Client: The target is an ATP-grasp domain-containing protein from Planctomycetota: MLYLQRFVQHPGYDIRILILDGQVLGSMKRISDTDFRTNVSRDARTDVHYPTATEVEYAQRAVACTGATLAGVDLLYDQAGELFVIEVNAVPGWRAFTRTTGIDVADQFVRWIEEHHG

The starting nanobody, numbered sequentially along its chain, is: QVQLQESGGGLVQAGGSLRLSCAASGRTGSLYAVGWFRQAPGKEREFVAAIRLYTGTTKYVDSVKGRFTISRDNSKNTVYLEMNSLKPEDTAVYYCGAAKFYYKYYRSESDYDYWGQGTQVTVSS

Folding the sequences together gives this model.
């Protein structure tokens, strides 16, 4: 499990991209209703996100460095608009992701395994 | 939980153009790809083009490359097929399909889980 930590001031949302076998499985934006007073509400609001080519490239490269087949990549833009990878998680929690996108991540991974091992 | 509606078909002279639309409603975030297929009378439904919704990556059958363009507008949950330089052999009912599972190619009819009702394209010579 790879965890990349940088201090980044962010604009009140982050992006999660799930990568399966080097390809985008899906993506969501997590919009925090946190400011420093309410502190870290990771499940406040989520929307389906369609990532840019740069976001995809960053996510694919980050996962490739880990060697993981299935991983979640968290990305942020700083106040200057620069994109950062803040986390790569090979065992991502995906309850909010499934609720937001409708993608059953466990089922998709099982189907991928069956296609490649059956 | 996902519904697809095609539009934009019609009658056009050879060499003309049409734009087909495939509007998706419901739980569209779960969709990985939209594809266009066509079926001429007495023939099997054949693959035309597909687009991956999260990346915009496209695939085409060889016979339409350079003439047809598939594109997406995710803000409208709509996929388009721009058809240019139309030929009489392009005459068919065009269907859009949407896939809820990840696949490598999306060229097979069985890769798609939801289908529209089709829109007729007729190219007169």
């Amino acid at each position: 499990m790879l965890y990349l930590q940088r201090f980044v001031q962010h604009p009140g949302y982050d992006i999660r991209i799930l990568i399966l076998d080097g390809q985008v499985l899906g993506s969501m934006k997590r919009i925090s209703d946190t400011d420093f007073r309410t502190n870290v509400s990771r499940d406040a609001r989520t929307d389906v996100h369609y990532p840019t080519a740069t976001e995809v490239e960053y996510a694919q490269r980050a996962v490739a460095c880990t060697g993981a087949t299935l991983a979640g990549v968290d990305l942020l833009y700083d106040q200057a608009g620069e994109l950062f990878v803040i986390e790569v998680n090979a065992v991502p929690g995906w309850r909010a992701f499934t609720r937001t996108t409708g993608i059953d991540v466990a089922d998709q991974f099982v189907r991928w395994i069956e296609e490649h091992h059956g | 939980q996902v519904q697809l509606q095609e539009s934009g078909g019609g009658l056009v002279q050879a060499g003309g153009s049409l734009r087909l639309s495939c509007a998706a409603s419901g739980r569209t975030g779960s969709l990985y790809a939209v594809g266009w297929f066509r079926q001429a009378p007495g023939k099997e439904r054949e693959f035309v083009a597909a687009i991956r919704l999260y990346t915009g990556t496209t695939k085409y059958v060889d016979s339409v490359k350079g003439r047809f363009t598939i594109s997406r507008d995710n803000s409208k949950n709509t996929v388009y097929l721009e058809m240019n330089s139309l030929k009489p052999e392009d005459t068919a009912v065009y269907y859009c399909g949407a896939a809820k599972f990840y696949y490598k190619y999306y060229r097979s009819e069985s890769d798609y889980d939801y289908w529209g009702q089709g829109t007729q394209v007729t190219v007169s010579s």

Consultant: All structures and binding outcomes here are computer predictions, not measurements.

Client: The first trial makes the binder replacements Y32K and L53P. What happens?

Consultant: Predicted binding is improved, and this design becomes the parent. In CDR1, Y32 rests against target L25, I103 and Q108, and lysine keeps the hydrophobic contacts with L25 and I103, presumably through its long carbon chain. In CDR2, both leucine and proline only graze target Y50. Proline may stiffen the loop, but the contacts don't explain the gain, and neither replacement can take sole credit.

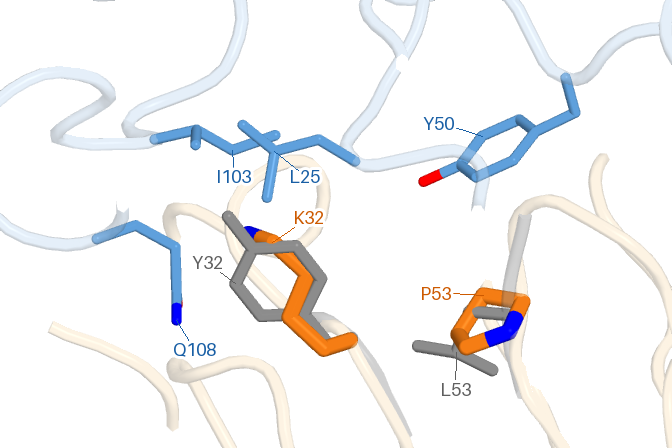
Y32K and L53P, with old side chains in gray, new ones in orange, and target L25, Y50, I103 and Q108 in blue. Each close-up shows one of several predicted models, with close polar atoms joined by dashes; some don't hold up in repeat predictions, and the text doesn't count them.

Client: What about G29S with Y54W?

Consultant: Predicted binding is greatly reduced. The parent's Y54, in CDR2, lies across target V24, G26, S27, V48, Y50 and I103, while its G29, in CDR1, brushes target V48, Y50, T101 and I103. The variant has no reliably modelled placement, so its contacts are unknown. Both replacements add bulk beside the same patch, which this parent may not accommodate.

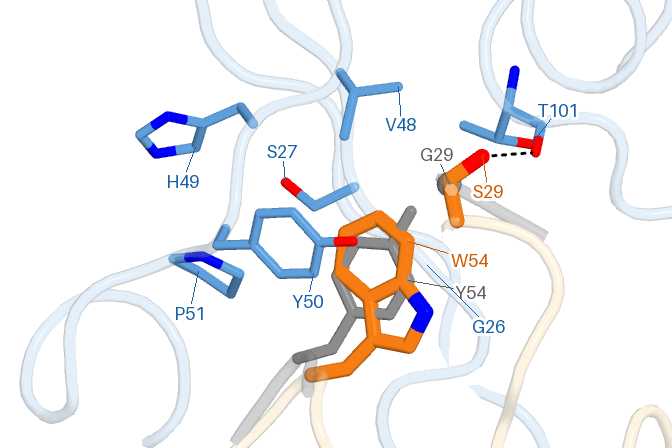
G29S and Y54W near target G26, S27, V48, Y50 and T101.

Client: And R52K together with Y54F?

Consultant: This pair also leaves predicted binding sharply reduced. R52, in CDR2, has only a glancing contact with target Q23, and lysine retains its charge. Phenylalanine keeps the ring of binder Y54 but lacks its hydroxyl. Both changes are conservative, yet no trustworthy complex emerges, and either could be responsible.

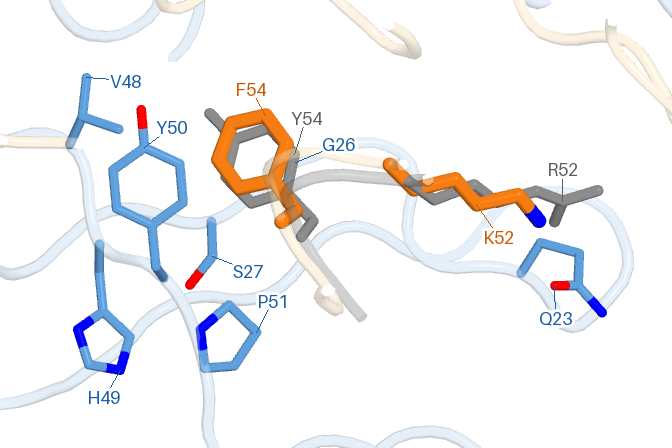
R52K and Y54F with target Q23, G26, S27, V48 and Y50.

Client: What does R27N do alone?

Consultant: Predicted binding is reduced. R27, in CDR1, hydrogen bonds to the backbone of target T98 and R99, near the end of a helix. Asparagine loses those bonds and merely skims target T101 and G102, probably because it is too short to reach.

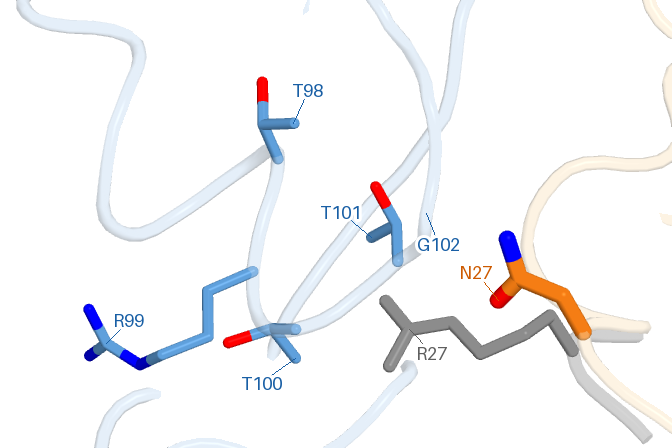
R27N beside target T98, R99, T101 and G102.

Client: How does G29Q fare with Y54W?

Consultant: It gives greatly reduced predicted binding. The light contacts of binder G29 and the broad ones of Y54 give way to an uncertain placement. Glutamine might crowd the space near target V48 and T101, but this trial cannot separate its effect from the tryptophan's.

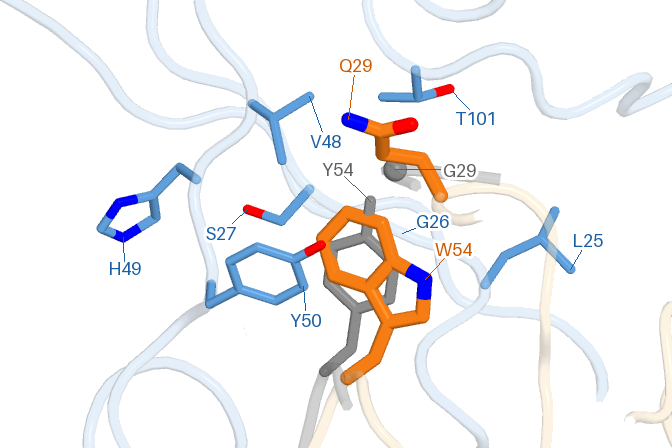
G29Q and Y54W among target L25, G26, V48, Y50 and T101.

Client: And G29N by itself?

Consultant: Again, predicted binding is strongly reduced. There is no dependable structure to inspect, but here position 29 alone is responsible. Asparagine may fit poorly where glycine sits beside target V48, Y50 and T101, or it may disturb the loop's shape.

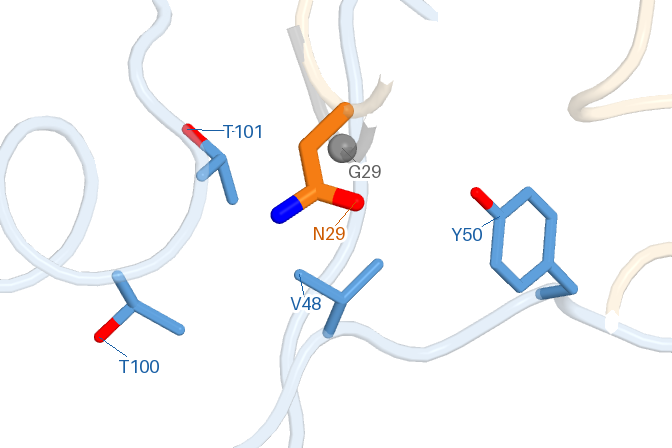
G29N next to target V48, Y50, T100 and T101.

Client: What comes of Y54D?

Consultant: Predicted binding is reduced by a wide margin. The aromatic ring covering target V24, V48, Y50 and I103 is gone, and the binder cannot be placed with confidence. A short, charged aspartate probably covers this largely hydrophobic surface poorly and is costly to take out of water.

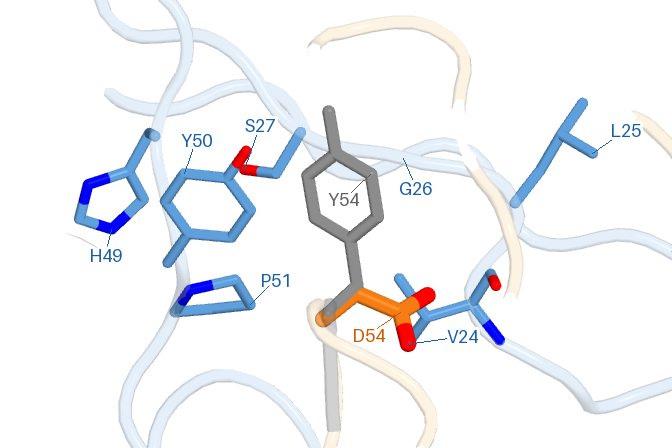
Y54D laid onto the parent's pose, with target V24, L25, G26, S27 and Y50.

Client: How about R27K?

Consultant: Predicted binding is essentially unchanged, so the parent keeps arginine. Lysine preserves the hydrogen bond to the backbone of target R99, though not the one to T98. Set against the asparagine result, this suggests that a long, positively charged donor is what suits the site.

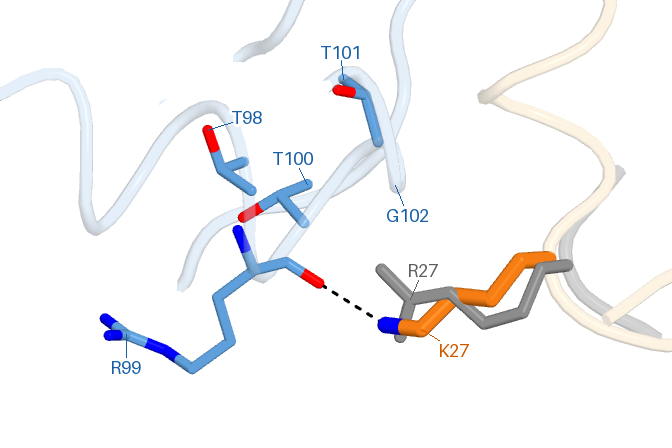
R27K alongside target T98, R99 and T100.

Client: Suppose R27F is paired with Y102K?

Consultant: Then predicted binding is heavily reduced. Phenylalanine's side chain cannot make arginine's hydrogen bonds to target T98 and R99. In CDR3, the parent's Y102 leans on target Q23 and bonds through its own backbone to Q108, and lysine removes its ring. With no credible arrangement for the variant, the loss could stem from either replacement or both.

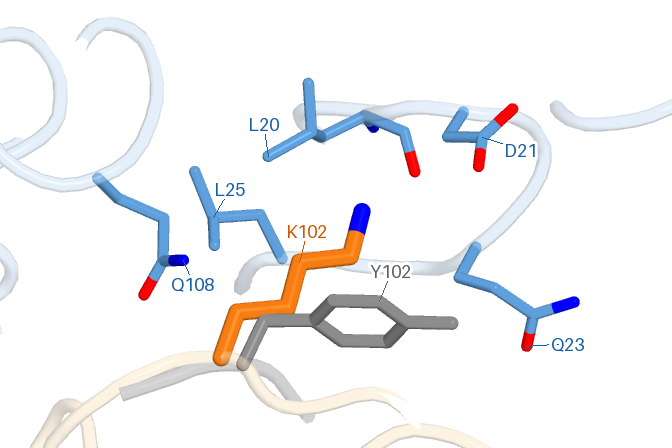
Y102K laid onto the parent's pose, near target L20, D21, Q23, L25 and Q108.

Client: What happens with K32Q and Y54W?

Consultant: Predicted binding is greatly improved, and both replacements pass into the new parent. Q32 gives up lysine's contact with target I103 but stays against L25 and hydrogen bonds to its backbone. W54 keeps tyrosine's partners, extends to target L25, P51 and T101, and also bonds to the L25 backbone. Elsewhere, binder R52 gains a hydrogen bond to the backbone of target V24, while binder F101 and Y103 meet target D107 and E115, respectively.

Tryptophan offers a broad ring and a hydrogen bond donor, a plausible match for a hydrophobic strand with accessible backbone. Still, the earlier pairs containing it fare badly, so its value seems to depend on its neighbours.

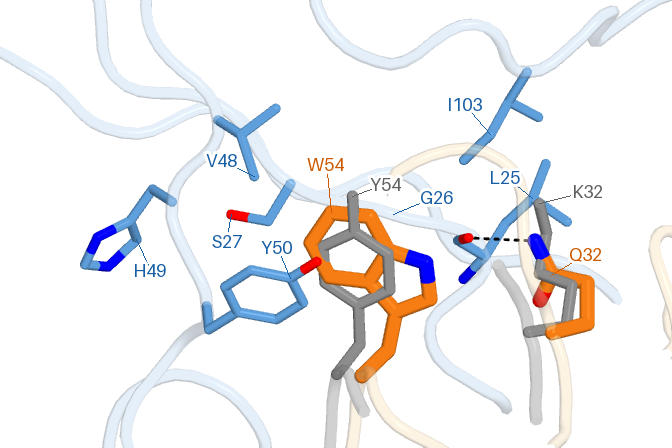
K32Q and Y54W with target L25, G26, S27, V48, Y50 and I103.

Client: What does W54N do to this parent?

Consultant: It leaves predicted binding reduced. Asparagine still bonds to the backbone of target L25 and touches V24, but the rest of tryptophan's footprint disappears, as does the contact between binder Y103 and target E115. The hydrogen bond apparently cannot stand in for the ring's coverage.

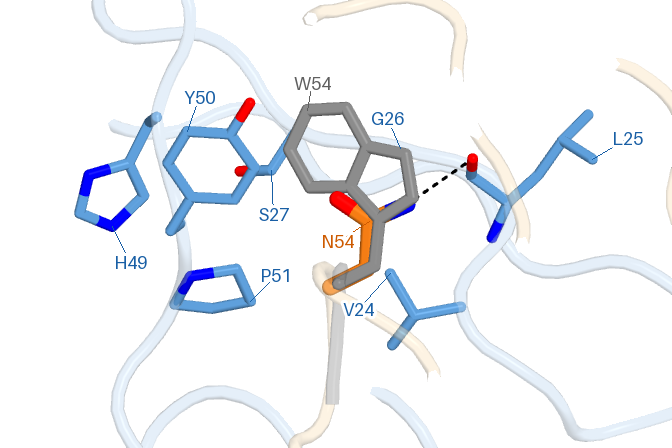
W54N beside target V24, L25, G26, S27, Y50 and P51.

Client: And S30P?

Consultant: Predicted binding stays about the same, and serine is retained. S30, in CDR1, makes a backbone-to-backbone hydrogen bond with target T101 and touches G102. Proline, which has no backbone NH, loses that bond and instead nestles against target V48, Y50 and T101. Binder W54 also loses contact with target V24, and binder K100 its backbone bond to target Q108. The new packing may roughly offset these losses.

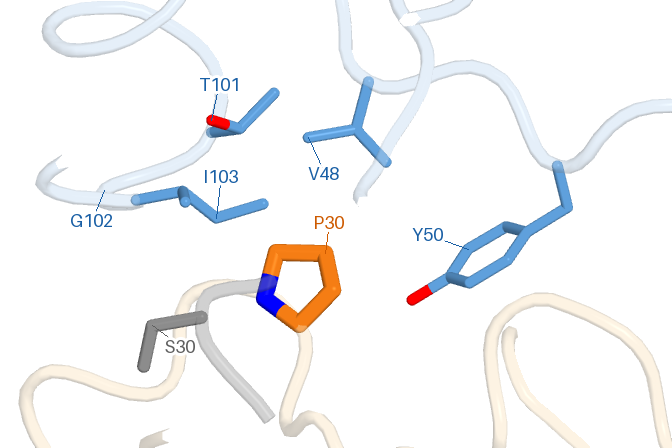
S30P near target V48, Y50, T101 and G102.

Client: How do G29V and W54A fare together?

Consultant: Predicted binding is severely reduced. Alanine's methyl group could hardly span tryptophan's patch around target L25, V48 and Y50, while valine puts a branched side chain where glycine just brushes target Y50, T101 and I103. Either could be harmful, and the modelled complex is too uncertain to tell them apart.

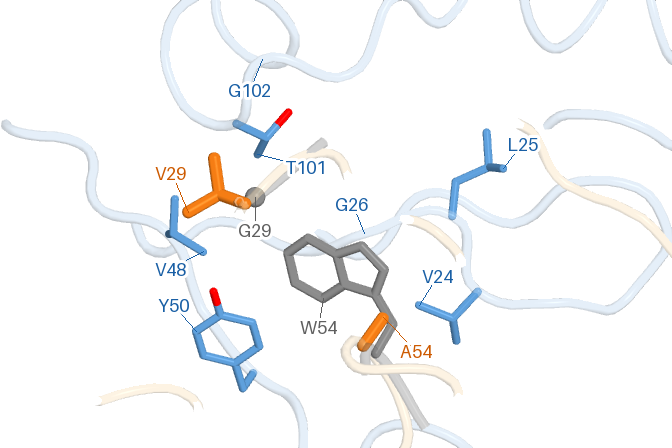
G29V and W54A among target V24, L25, V48, Y50 and T101.

Client: What is the effect of P53D?

Consultant: The result is reduced predicted binding. Both residues make only marginal contact with target Y50, so direct contacts explain little. Binder R52, next door, loses its bond to the backbone of target V24, although binder Y102 gains packing and a hydrogen bond with target D21. Proline may help hold CDR2 in a useful shape.

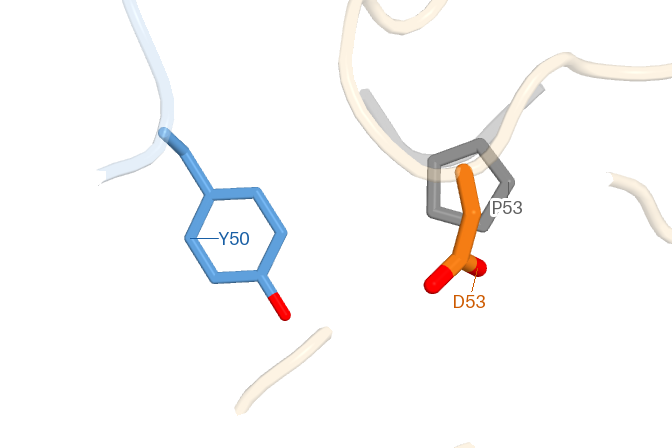
P53D next to target Y50.

Client: And G29S on its own?

Consultant: Predicted binding is improved, and the replacement is kept. Where glycine hardly engages the target, serine sits against target V48 and T101 and hydrogen bonds to the T101 backbone. Binder R27 also gains contact with target G102. A small polar side chain seems able to fill this gap.

The earlier G29S and Y54W variant, which fares so poorly, differs from this design only in having lysine rather than glutamine at position 32. That residue therefore matters greatly when S29 and W54 are present.

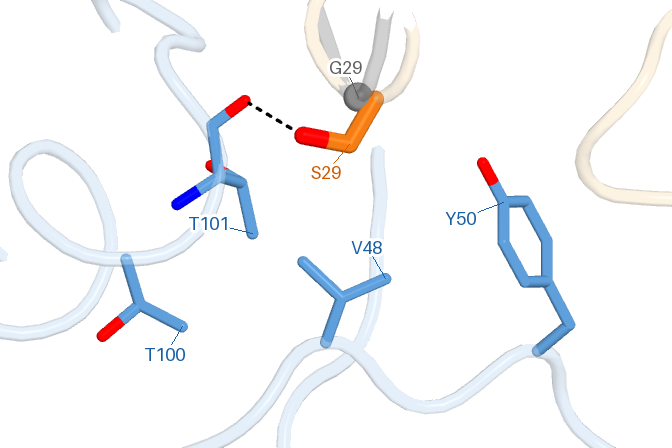
G29S with target V48, Y50, T100 and T101.

Client: Which design is best overall?

Consultant: The one carrying G29S, Y32Q, L53P and Y54W relative to the start, with greatly improved predicted binding and a confidently modelled interface: QVQLQESGGGLVQAGGSLRLSCAASGRTSSLQAVGWFRQAPGKEREFVAAIRPWTGTTKYVDSVKGRFTISRDNSKNTVYLEMNSLKPEDTAVYYCGAAKFYYKYYRSESDYDYWGQGTQVTVSS

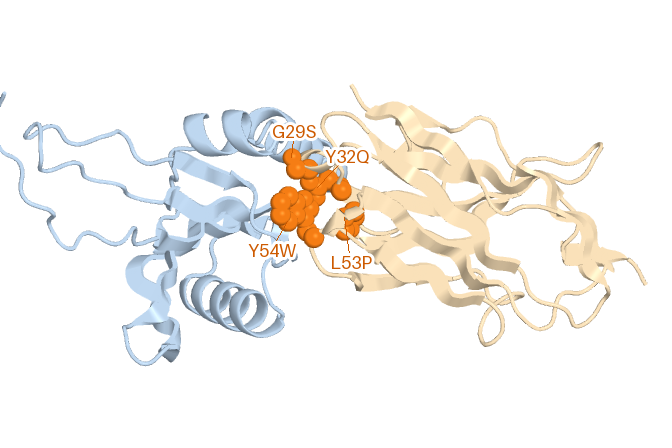
The whole final complex, with the target in pale blue, the binder in pale orange, and the side chains of G29S, Y32Q, L53P and Y54W as orange spheres.

Client: So what does this target want from a binder?

Consultant: The predictions favor broad hydrophobic coverage combined with hydrogen bonds to the target's backbone. Around target V24, L25, V48 and Y50, that means tryptophan at binder position 54 together with glutamine at 32, supported by R52 and P53. At the helix end from target T98 to T101, they favor a long, positive donor at binder position 27 and, given Q32 and W54, serine at 29. Position 30 accepts serine or proline. In CDR3, aromatic F101, Y102 and Y103 cover the target helix from D107 to E115, though no trial isolates their contributions.

The predictions argue against small or acidic side chains at binder position 54, asparagine at 27 or 29, aspartate at 53, and lysine at 32 alongside S29 and W54. Glutamine and valine at 29 are also suspect, although they appear only in paired replacements.